# Fitting a nanobody to the helical surface of a DUF4116 protein

The surface this nanobody covered was a mostly helical patch in the C-terminal half of the target sequence, where leucine and methionine side chains lay among charged and polar ones. The target was a DUF4116 domain-containing protein from Chlamydiia, possibly just one domain of it.

Target sequence: MVLAAVQQNGLALQYAGEDFKNDKEVVLAAVQQQGCSLQYASQALRNDRKVVMAAAKQNGMALRYASEQLQKDKEFLKLCNK

Starting nanobody (VHH): QVQLQESGGGLVQPGGSLRLSCAASGSTDSGYFMGWYRQAPGKQREQVATINWYDFTFYADSVKGRFTISRDNAKNTVYLQMNSLKPEDTAVYYCNAFHARDTGQLLDSWGQGTQVTVSS

Backbone model:
């Protein structure tokens, strides 16, 4: 149910329980549909390179919600720009 | 903590160009995303373009190919080159500096705005 909801509208992640906001499969689906859904993911997943890359490729604005570590990672940011 | 000063707005004919500048001062570092938003009378403020320290950029679909955001880190200044201006680009343009810290703190600073008017 949660996975199907975020596949239809990634921003539905904001209404999901905390366990789902920390569930990599659910969060990946959300950010692939709507990259700015990254803002609703757990702090751990906002530091996950795969999740953040997927979000940024869908919508470059999503990078503003990535962890500080990833926002300073020049090599990672270059990969997001590809 | 970050003070933003916009300049470069004005009146221009359709098809014309303008270049907006936003100088940042105060506690600036490599963590800020900077960019431009705009608001026409009676409408919601909308994202136009953003850039980070490492030149990662994002544009709203309505301005792709016409607007270019750039950054001069030595001057702590971002620029918005607006080409092929249309009447629907008429708005107050606001500079924004945004940083979502791992502590959960949001640092979200706005300029006072600069008017861009494209008159037919």
């Amino acid at each position: 149910m949660v996975l199907a909801a975020v596949q239809q509208n990634g921003l539905a992640l904001q209404y999901a329980g905390e366990d789902f906001k920390n569930d990599k499969e659910v969060v990946l689906a959300a950010v692939q549909q709507q990259g700015c859904s990254l803002q609703y993911a757990s702090q751990a997943l906002r530091n996950d390179r795969k999740v953040v890359m997927a979000a940024a490729k869908q919508n470059g604005m999503a990078l503003r919600y990535a962890s500080e570590q990833l926002q300073k990672d020049k090599e990672f940011l270059k990969l997001c720009n590809k | 903590q970050v003070q933003l000063q916009e300049s470069g707005g004005g009146l221009v004919q359709p098809g014309g160009s303008l270049r907006l500048s936003c100088a940042a001062s105060g506690s600036t570092d490599s963590g800020y995303f900077m960019g431009w938003y705009r608001q026409a009378p009676g409408k919601q403020r909308e994202q136009v373009a953003t850039i980070n320290w490492y030149d990662f950029t994002f544009y709203a679909d309505s301005v792709k190919g016409r607007f270019t955001i750039s950054r001069d880190n030595a001057k702590n200044t971002v620029y918005l080159q607006m080409n092929s201006l249309k009447p629907e680009d008429t708005a107050v343009y606001y500079c924004n500096a945004f940083h979502a810290r791992d502590t959960g703190q949001l640092l979200d600073s706005w300029g006072q705005g600069t008017q861009v008017t494209v008159s037919s």

All structures and binding outcomes here came from computational prediction, not measurement. A script chose the mutations, applying them to the best design so far, called the template. Numbering runs sequentially along each chain rather than following an antibody scheme.

## CDR2 and the base of CDR3

The first mutant, F56I, changed a CDR2 phenylalanine that rested against target L63 and N81. Predicted binding was about the same, and the template was kept. Isoleucine met target L77, K78 and N81, suggesting that another hydrophobic shape could settle here.

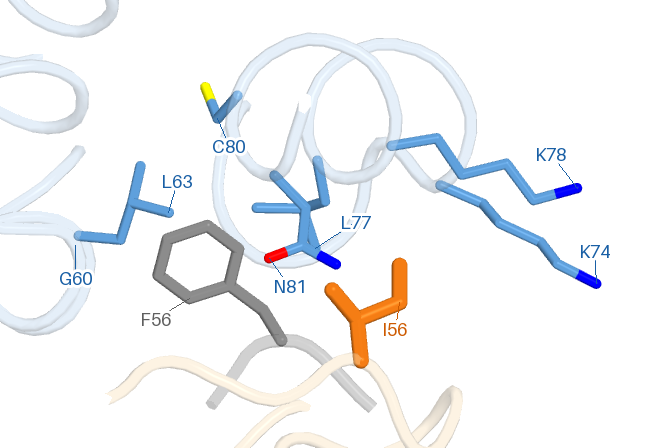
F56I near target L63, L77, K78 and N81, with the old side chain gray, the new one orange and target residues blue. Dashes in these pictures mark polar contacts in a single prediction; the text follows the consensus of the predictions, so the two can differ.

N96P replaced an asparagine at the base of CDR3 that hydrogen-bonded to target R64. It was expected to reduce affinity. The complex could not be modelled reliably, but proline lacks a backbone NH and may have distorted the strand leading into the loop.

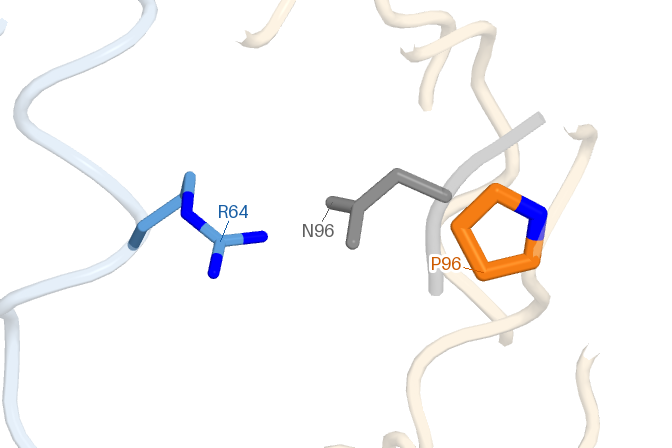
N96P beside target R64.

Y54D+F98I altered two aromatics: CDR2 Y54, which lay against target K72, K74 and L77, and CDR3 F98, which contacted target R64 and Y65. Predicted binding was weaker, with no dependable placement of the nanobody. Losing either ring could have been responsible, even with lysines nearby for the aspartate.

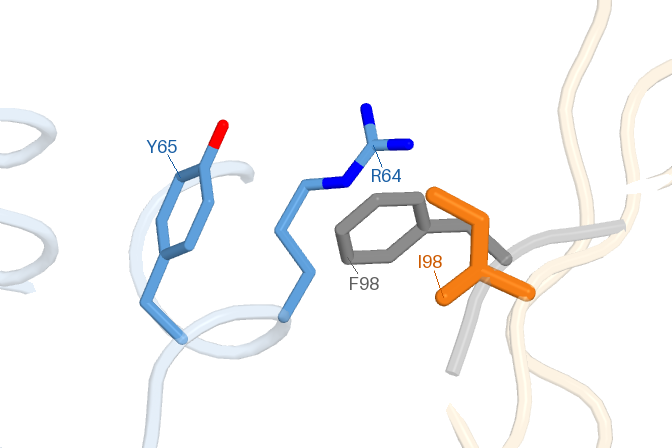
F98I overlaid on the template's pose, with target R64 and Y65.

## CDR3 and its neighbours

In H99Y+R101N, both original CDR3 residues grazed target E68, and H99 also brushed target Q71. The pair was expected to reduce affinity. No clear binding geometry emerged, and such light original contacts did little to explain the result.

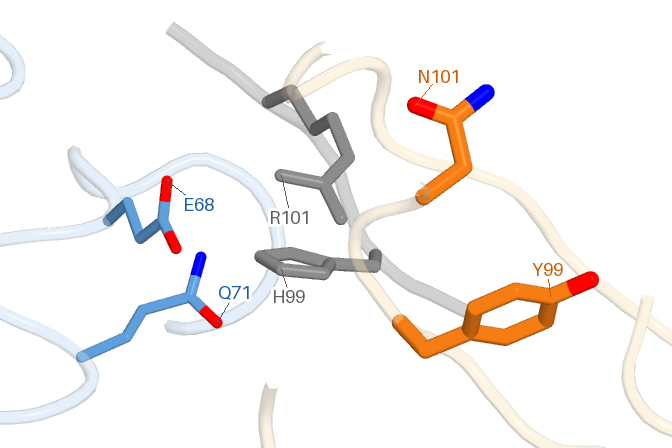
H99Y+R101N near target E68 and Q71.

Y54T+G104F took the CDR2 tyrosine away from target K72, K74 and L77 and added a ring to a CDR3 glycine that skimmed target Q43. Predicted binding weakened, and the arrangement of the complex became uncertain. Lost packing, added bulk or both may have contributed.

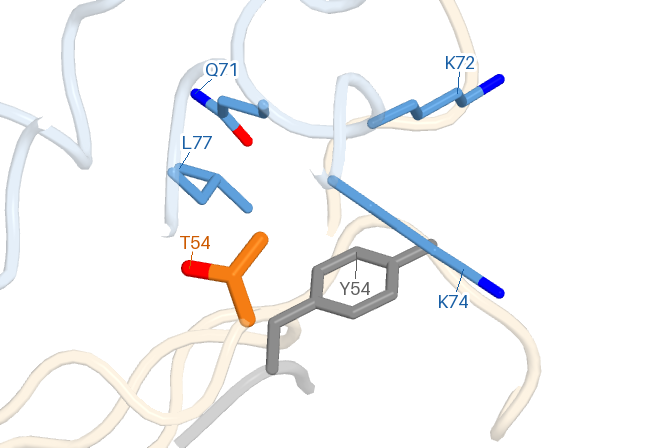
Y54T overlaid on the template's pose, with target K72, K74 and L77.

F98Y added a hydroxyl to the CDR3 ring lying against target R64 and Y65. Expected affinity hardly moved, so F98 stayed. Tyrosine kept both contacts, which suggested that the ring did the work.

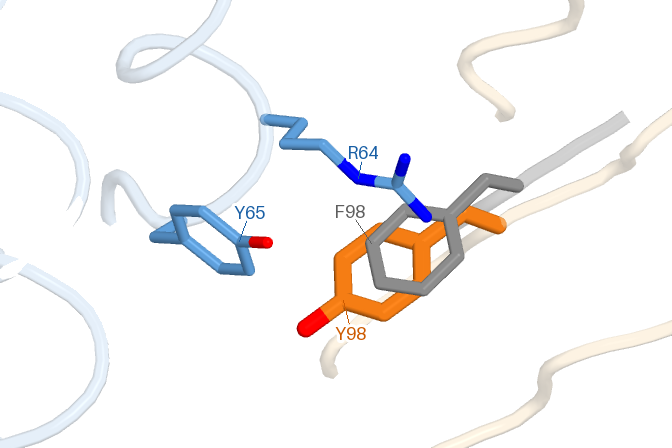
F98Y against target R64 and Y65.

G104R put a long, charged side chain on the glycine at the fringe of target Q43. This mutant was predicted to bind more weakly and could not be positioned with confidence. Glycine permits backbone angles that other residues resist, so CDR3 may have needed its flexibility or small size.

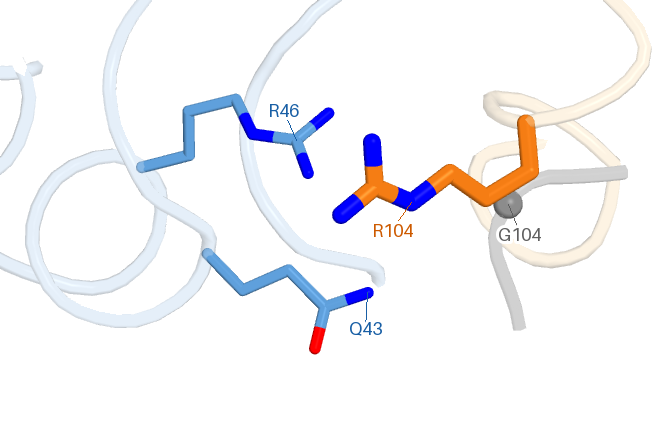
G104R near target Q43 and R46.

## CDR1 and CDR2 around target L63 and R64

F56M exchanged the ring touching target L63 and N81 for a flexible hydrophobic chain. Predicted binding was essentially unchanged, and the mutation was not kept. Methionine contacted target L77 and N81. The hydrogen bond from binder N96 to target R64 disappeared at no evident cost, hinting that N96P had suffered from more than losing that bond.

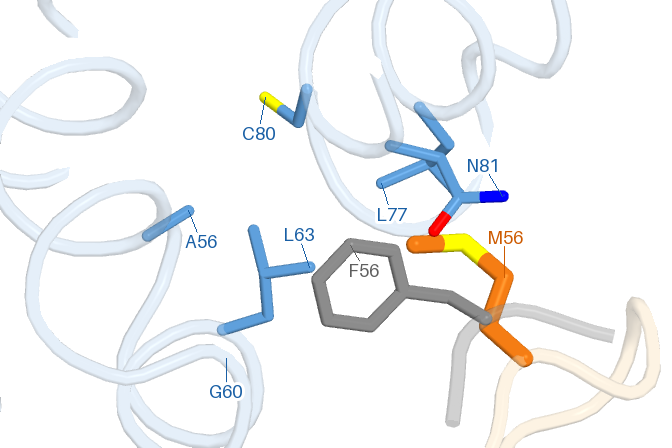
F56M among target L63, L77, C80 and N81.

F33Y modified a CDR1 phenylalanine nestled against target L63, R64 and Q71. It left expected affinity about level, and the starting design remained the template. Tyrosine touched the same residues, its hydroxyl apparently finding nothing useful to do.

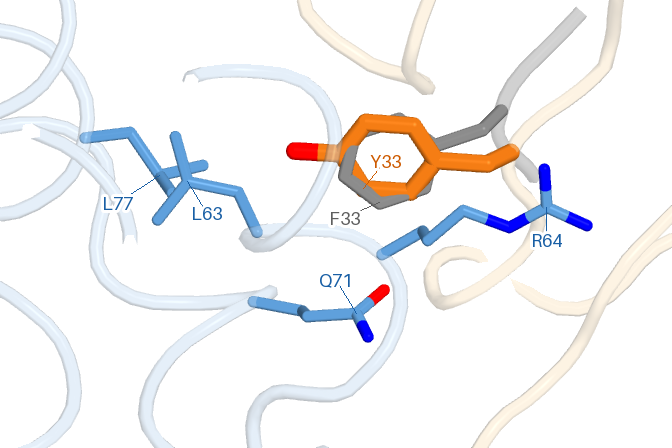
F33Y beside target L63, R64 and Q71.

F33E+N52F replaced that same ring with an acid, while a CDR2 asparagine that only just reached target L77 became aromatic. Predicted binding was far stronger, and this mutant became the template.

Binder E33 formed a salt bridge with target R64, and F52 covered target L63, R64, Q71 and L77. Next door, binder W53 gained a hydrogen bond to target Q71 and packing against Q71 and K72. The new ring seemed to take over the old one's job, leaving position 33 free to pair with the arginine's charge. Neither mutation was tried alone, so the credit belonged to the pair.

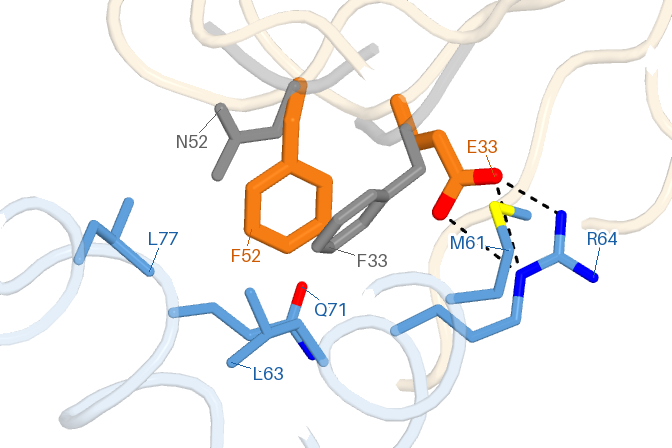
F33E+N52F with target M61, L63, R64, Q71 and L77.

## The flanks, from target G60 to K74

Y54N+R101N changed two contacts in the new template. Binder Y54 lay along target K72, K74 and L77 and hydrogen-bonded to the K72 backbone, while binder R101 now made a salt bridge with target E68. The combination was expected to reduce affinity sharply. No trustworthy pose remained, but the short, neutral asparagines probably replaced neither the ring's surface nor the arginine's charge.

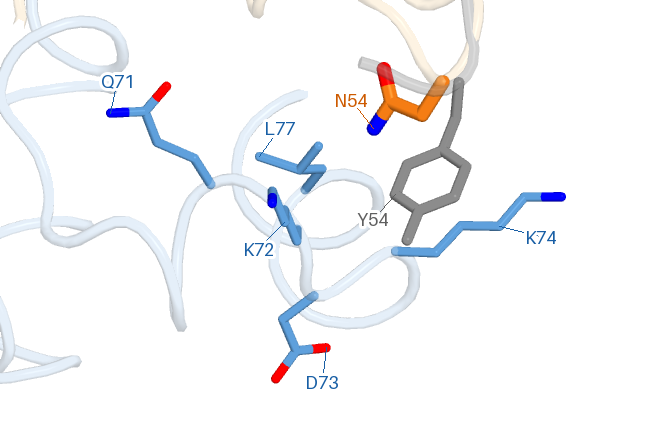
Y54N overlaid on the template's pose, near target K72, K74 and L77.

F58V shrank a CDR2 side chain that sat on target G60. It was expected to enhance affinity and was carried forward. Valine touched both G60 and M61 of the target, binder F56 gained packing against target L63 and C80, and binder H99 hydrogen-bonded to target E68. Meanwhile, binder F52 let go of target Q71 and L77, and W53 lost its hydrogen bond. The smaller hydrophobic residue may have let the whole nanobody seat itself differently.

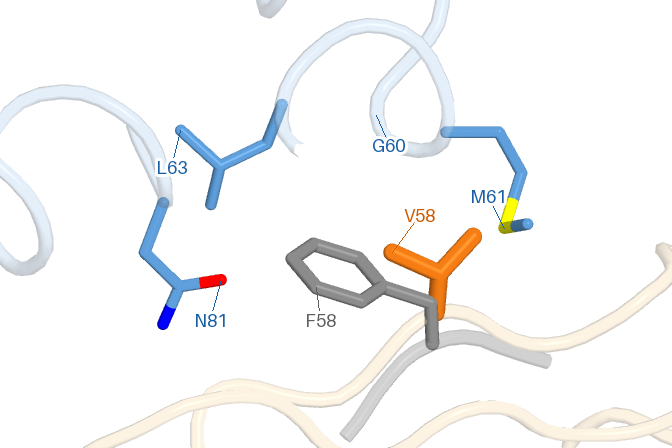
F58V beside target G60 and M61.

W53D+D102S removed a CDR2 tryptophan leaning on target Q71 and K72, together with a CDR3 aspartate. That aspartate touched target S67 and E68 and made backbone-mediated hydrogen bonds with target Q43 and E68, despite sharing the glutamate's negative charge. Predicted binding came out weaker. Both new residues made only glancing contact, although binder F56 picked up target G60. Any relief of charge repulsion was apparently outweighed by contacts lost at one or both sites.

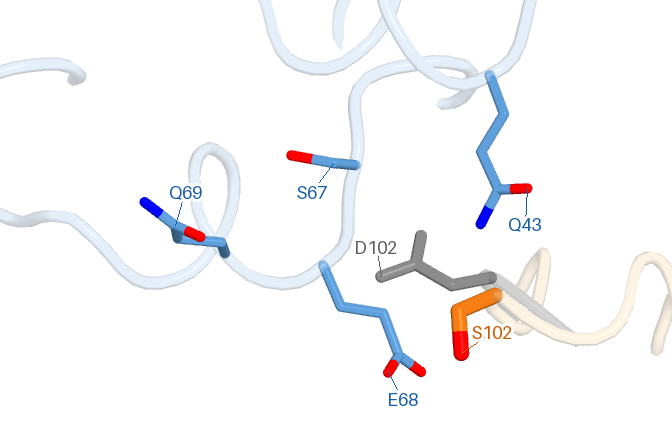
D102S near target Q43, S67 and E68.

R101I substituted a hydrophobic residue for the CDR3 arginine that lay against target E68 and paired with its charge. Expected affinity fell. Isoleucine found no consistent partner, and binder H99 and D102 also lost contacts with target E68, so the arginine probably helped hold this stretch of loop in place.

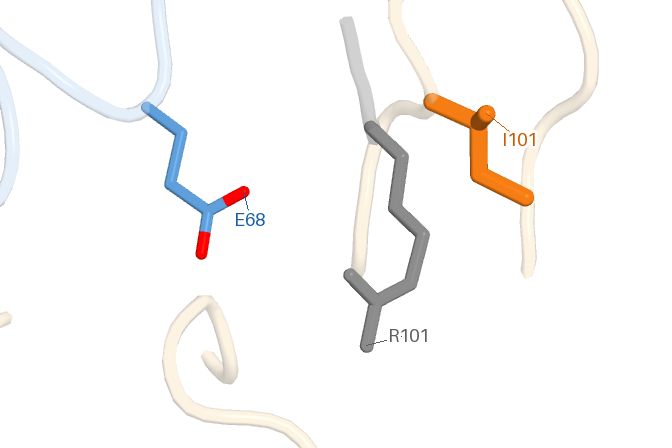
R101I beside target E68.

V58S made the side chain over target G60 and M61 smaller and polar. Predicted binding was much weaker. Serine scarcely reached target M61, binder F52 and F56 both came off target L63, and F52 also left target R64. New contacts from binder Y54 to target L77 and from F56 to target K78 did not compensate. Position 58 seemed to need some nonpolar bulk to keep the neighbouring rings seated.

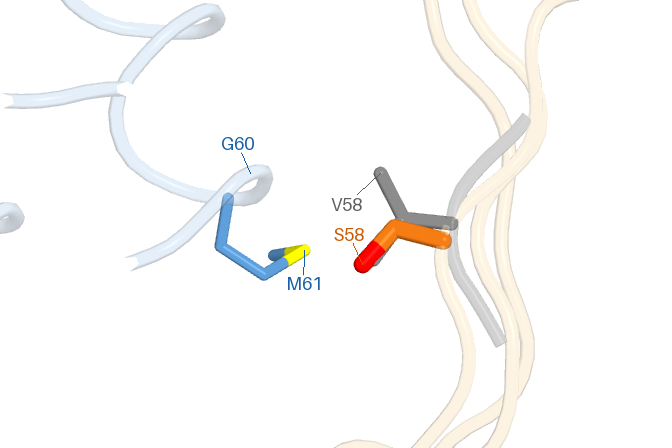
V58S beside target G60 and M61.

## The side chains facing target Q71 and R64

W53N put a small amide in place of the tryptophan resting on target Q71 and K72. Predicted binding was stronger, and the mutation joined the template. Asparagine hydrogen-bonded to the backbone of target Q71, a directed contact that may have suited this polar spot better than a bulky ring. The aspartate tried earlier would normally lack a side-chain hydrogen bond donor, though its partner mutation clouded that comparison.

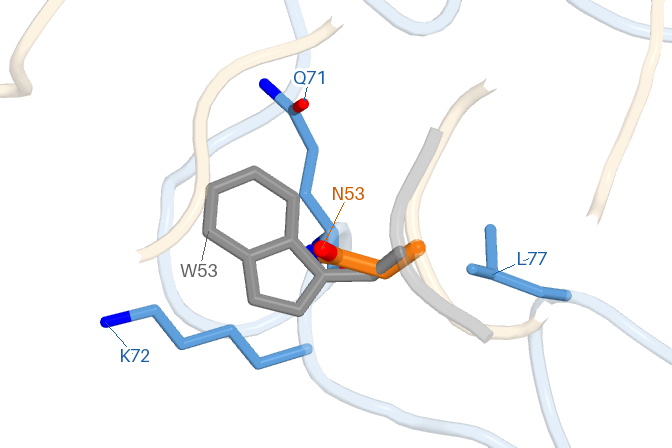
W53N near target Q71, K72 and L77.

F98Q swapped the CDR3 ring lying against target R64 for a polar amide. It was expected to reduce affinity greatly. Glutamine still touched the arginine and even hydrogen-bonded to it, but binder F56 lost target L77, H99 lost its hydrogen bond to target E68, and D102 lost target S67. Since tyrosine had been tolerated, a flat aromatic face against the arginine was probably what mattered.

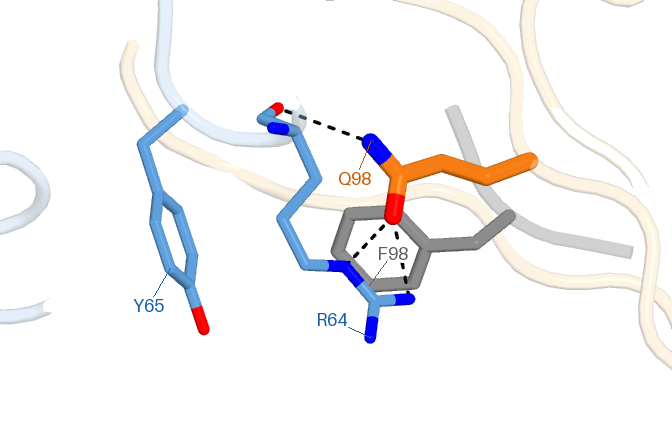
F98Q beside target R64 and Y65.

## The interface as a whole

The best design carried F33E+N52F+W53N+F58V. Its predicted binding was far stronger than that of the starting nanobody, and its interface was modelled with confidence.

Final sequence: QVQLQESGGGLVQPGGSLRLSCAASGSTDSGYEMGWYRQAPGKQREQVATIFNYDFTVYADSVKGRFTISRDNAKNTVYLQMNSLKPEDTAVYYCNAFHARDTGQLLDSWGQGTQVTVSS

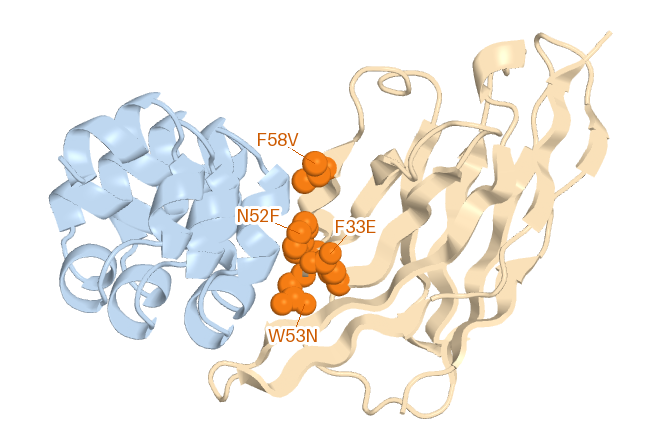
The final complex, with the target pale blue, the binder pale orange and the side chains of F33E+N52F+W53N+F58V as orange spheres.

The predictions favored a binder that surrounded target R64 with an acid at 33, aromatic rings at 52 and 98, and a hydrogen bond from framework Y37. Over target G60 and M61, they preferred a compact hydrophobic residue at 58, with binder Q47 and T50 also touching the methionine. Position 56, facing target L63, L77, C80 and N81, accepted phenylalanine, isoleucine or methionine in the starting design.

Along target Q71 to K74, the predictions favored asparagine at 53 for its backbone hydrogen bond. Tyrosine at 54 also looked worth keeping, although it was only replaced alongside other mutations. Target E68 was held by binder H99, R101 and D102.

The changes to avoid, going by predicted binding, were proline at 96, a large residue at 104, loss of the arginine at 101 and, above all, a small polar residue at 58 or loss of the ring at 98, even in exchange for a hydrogen bond.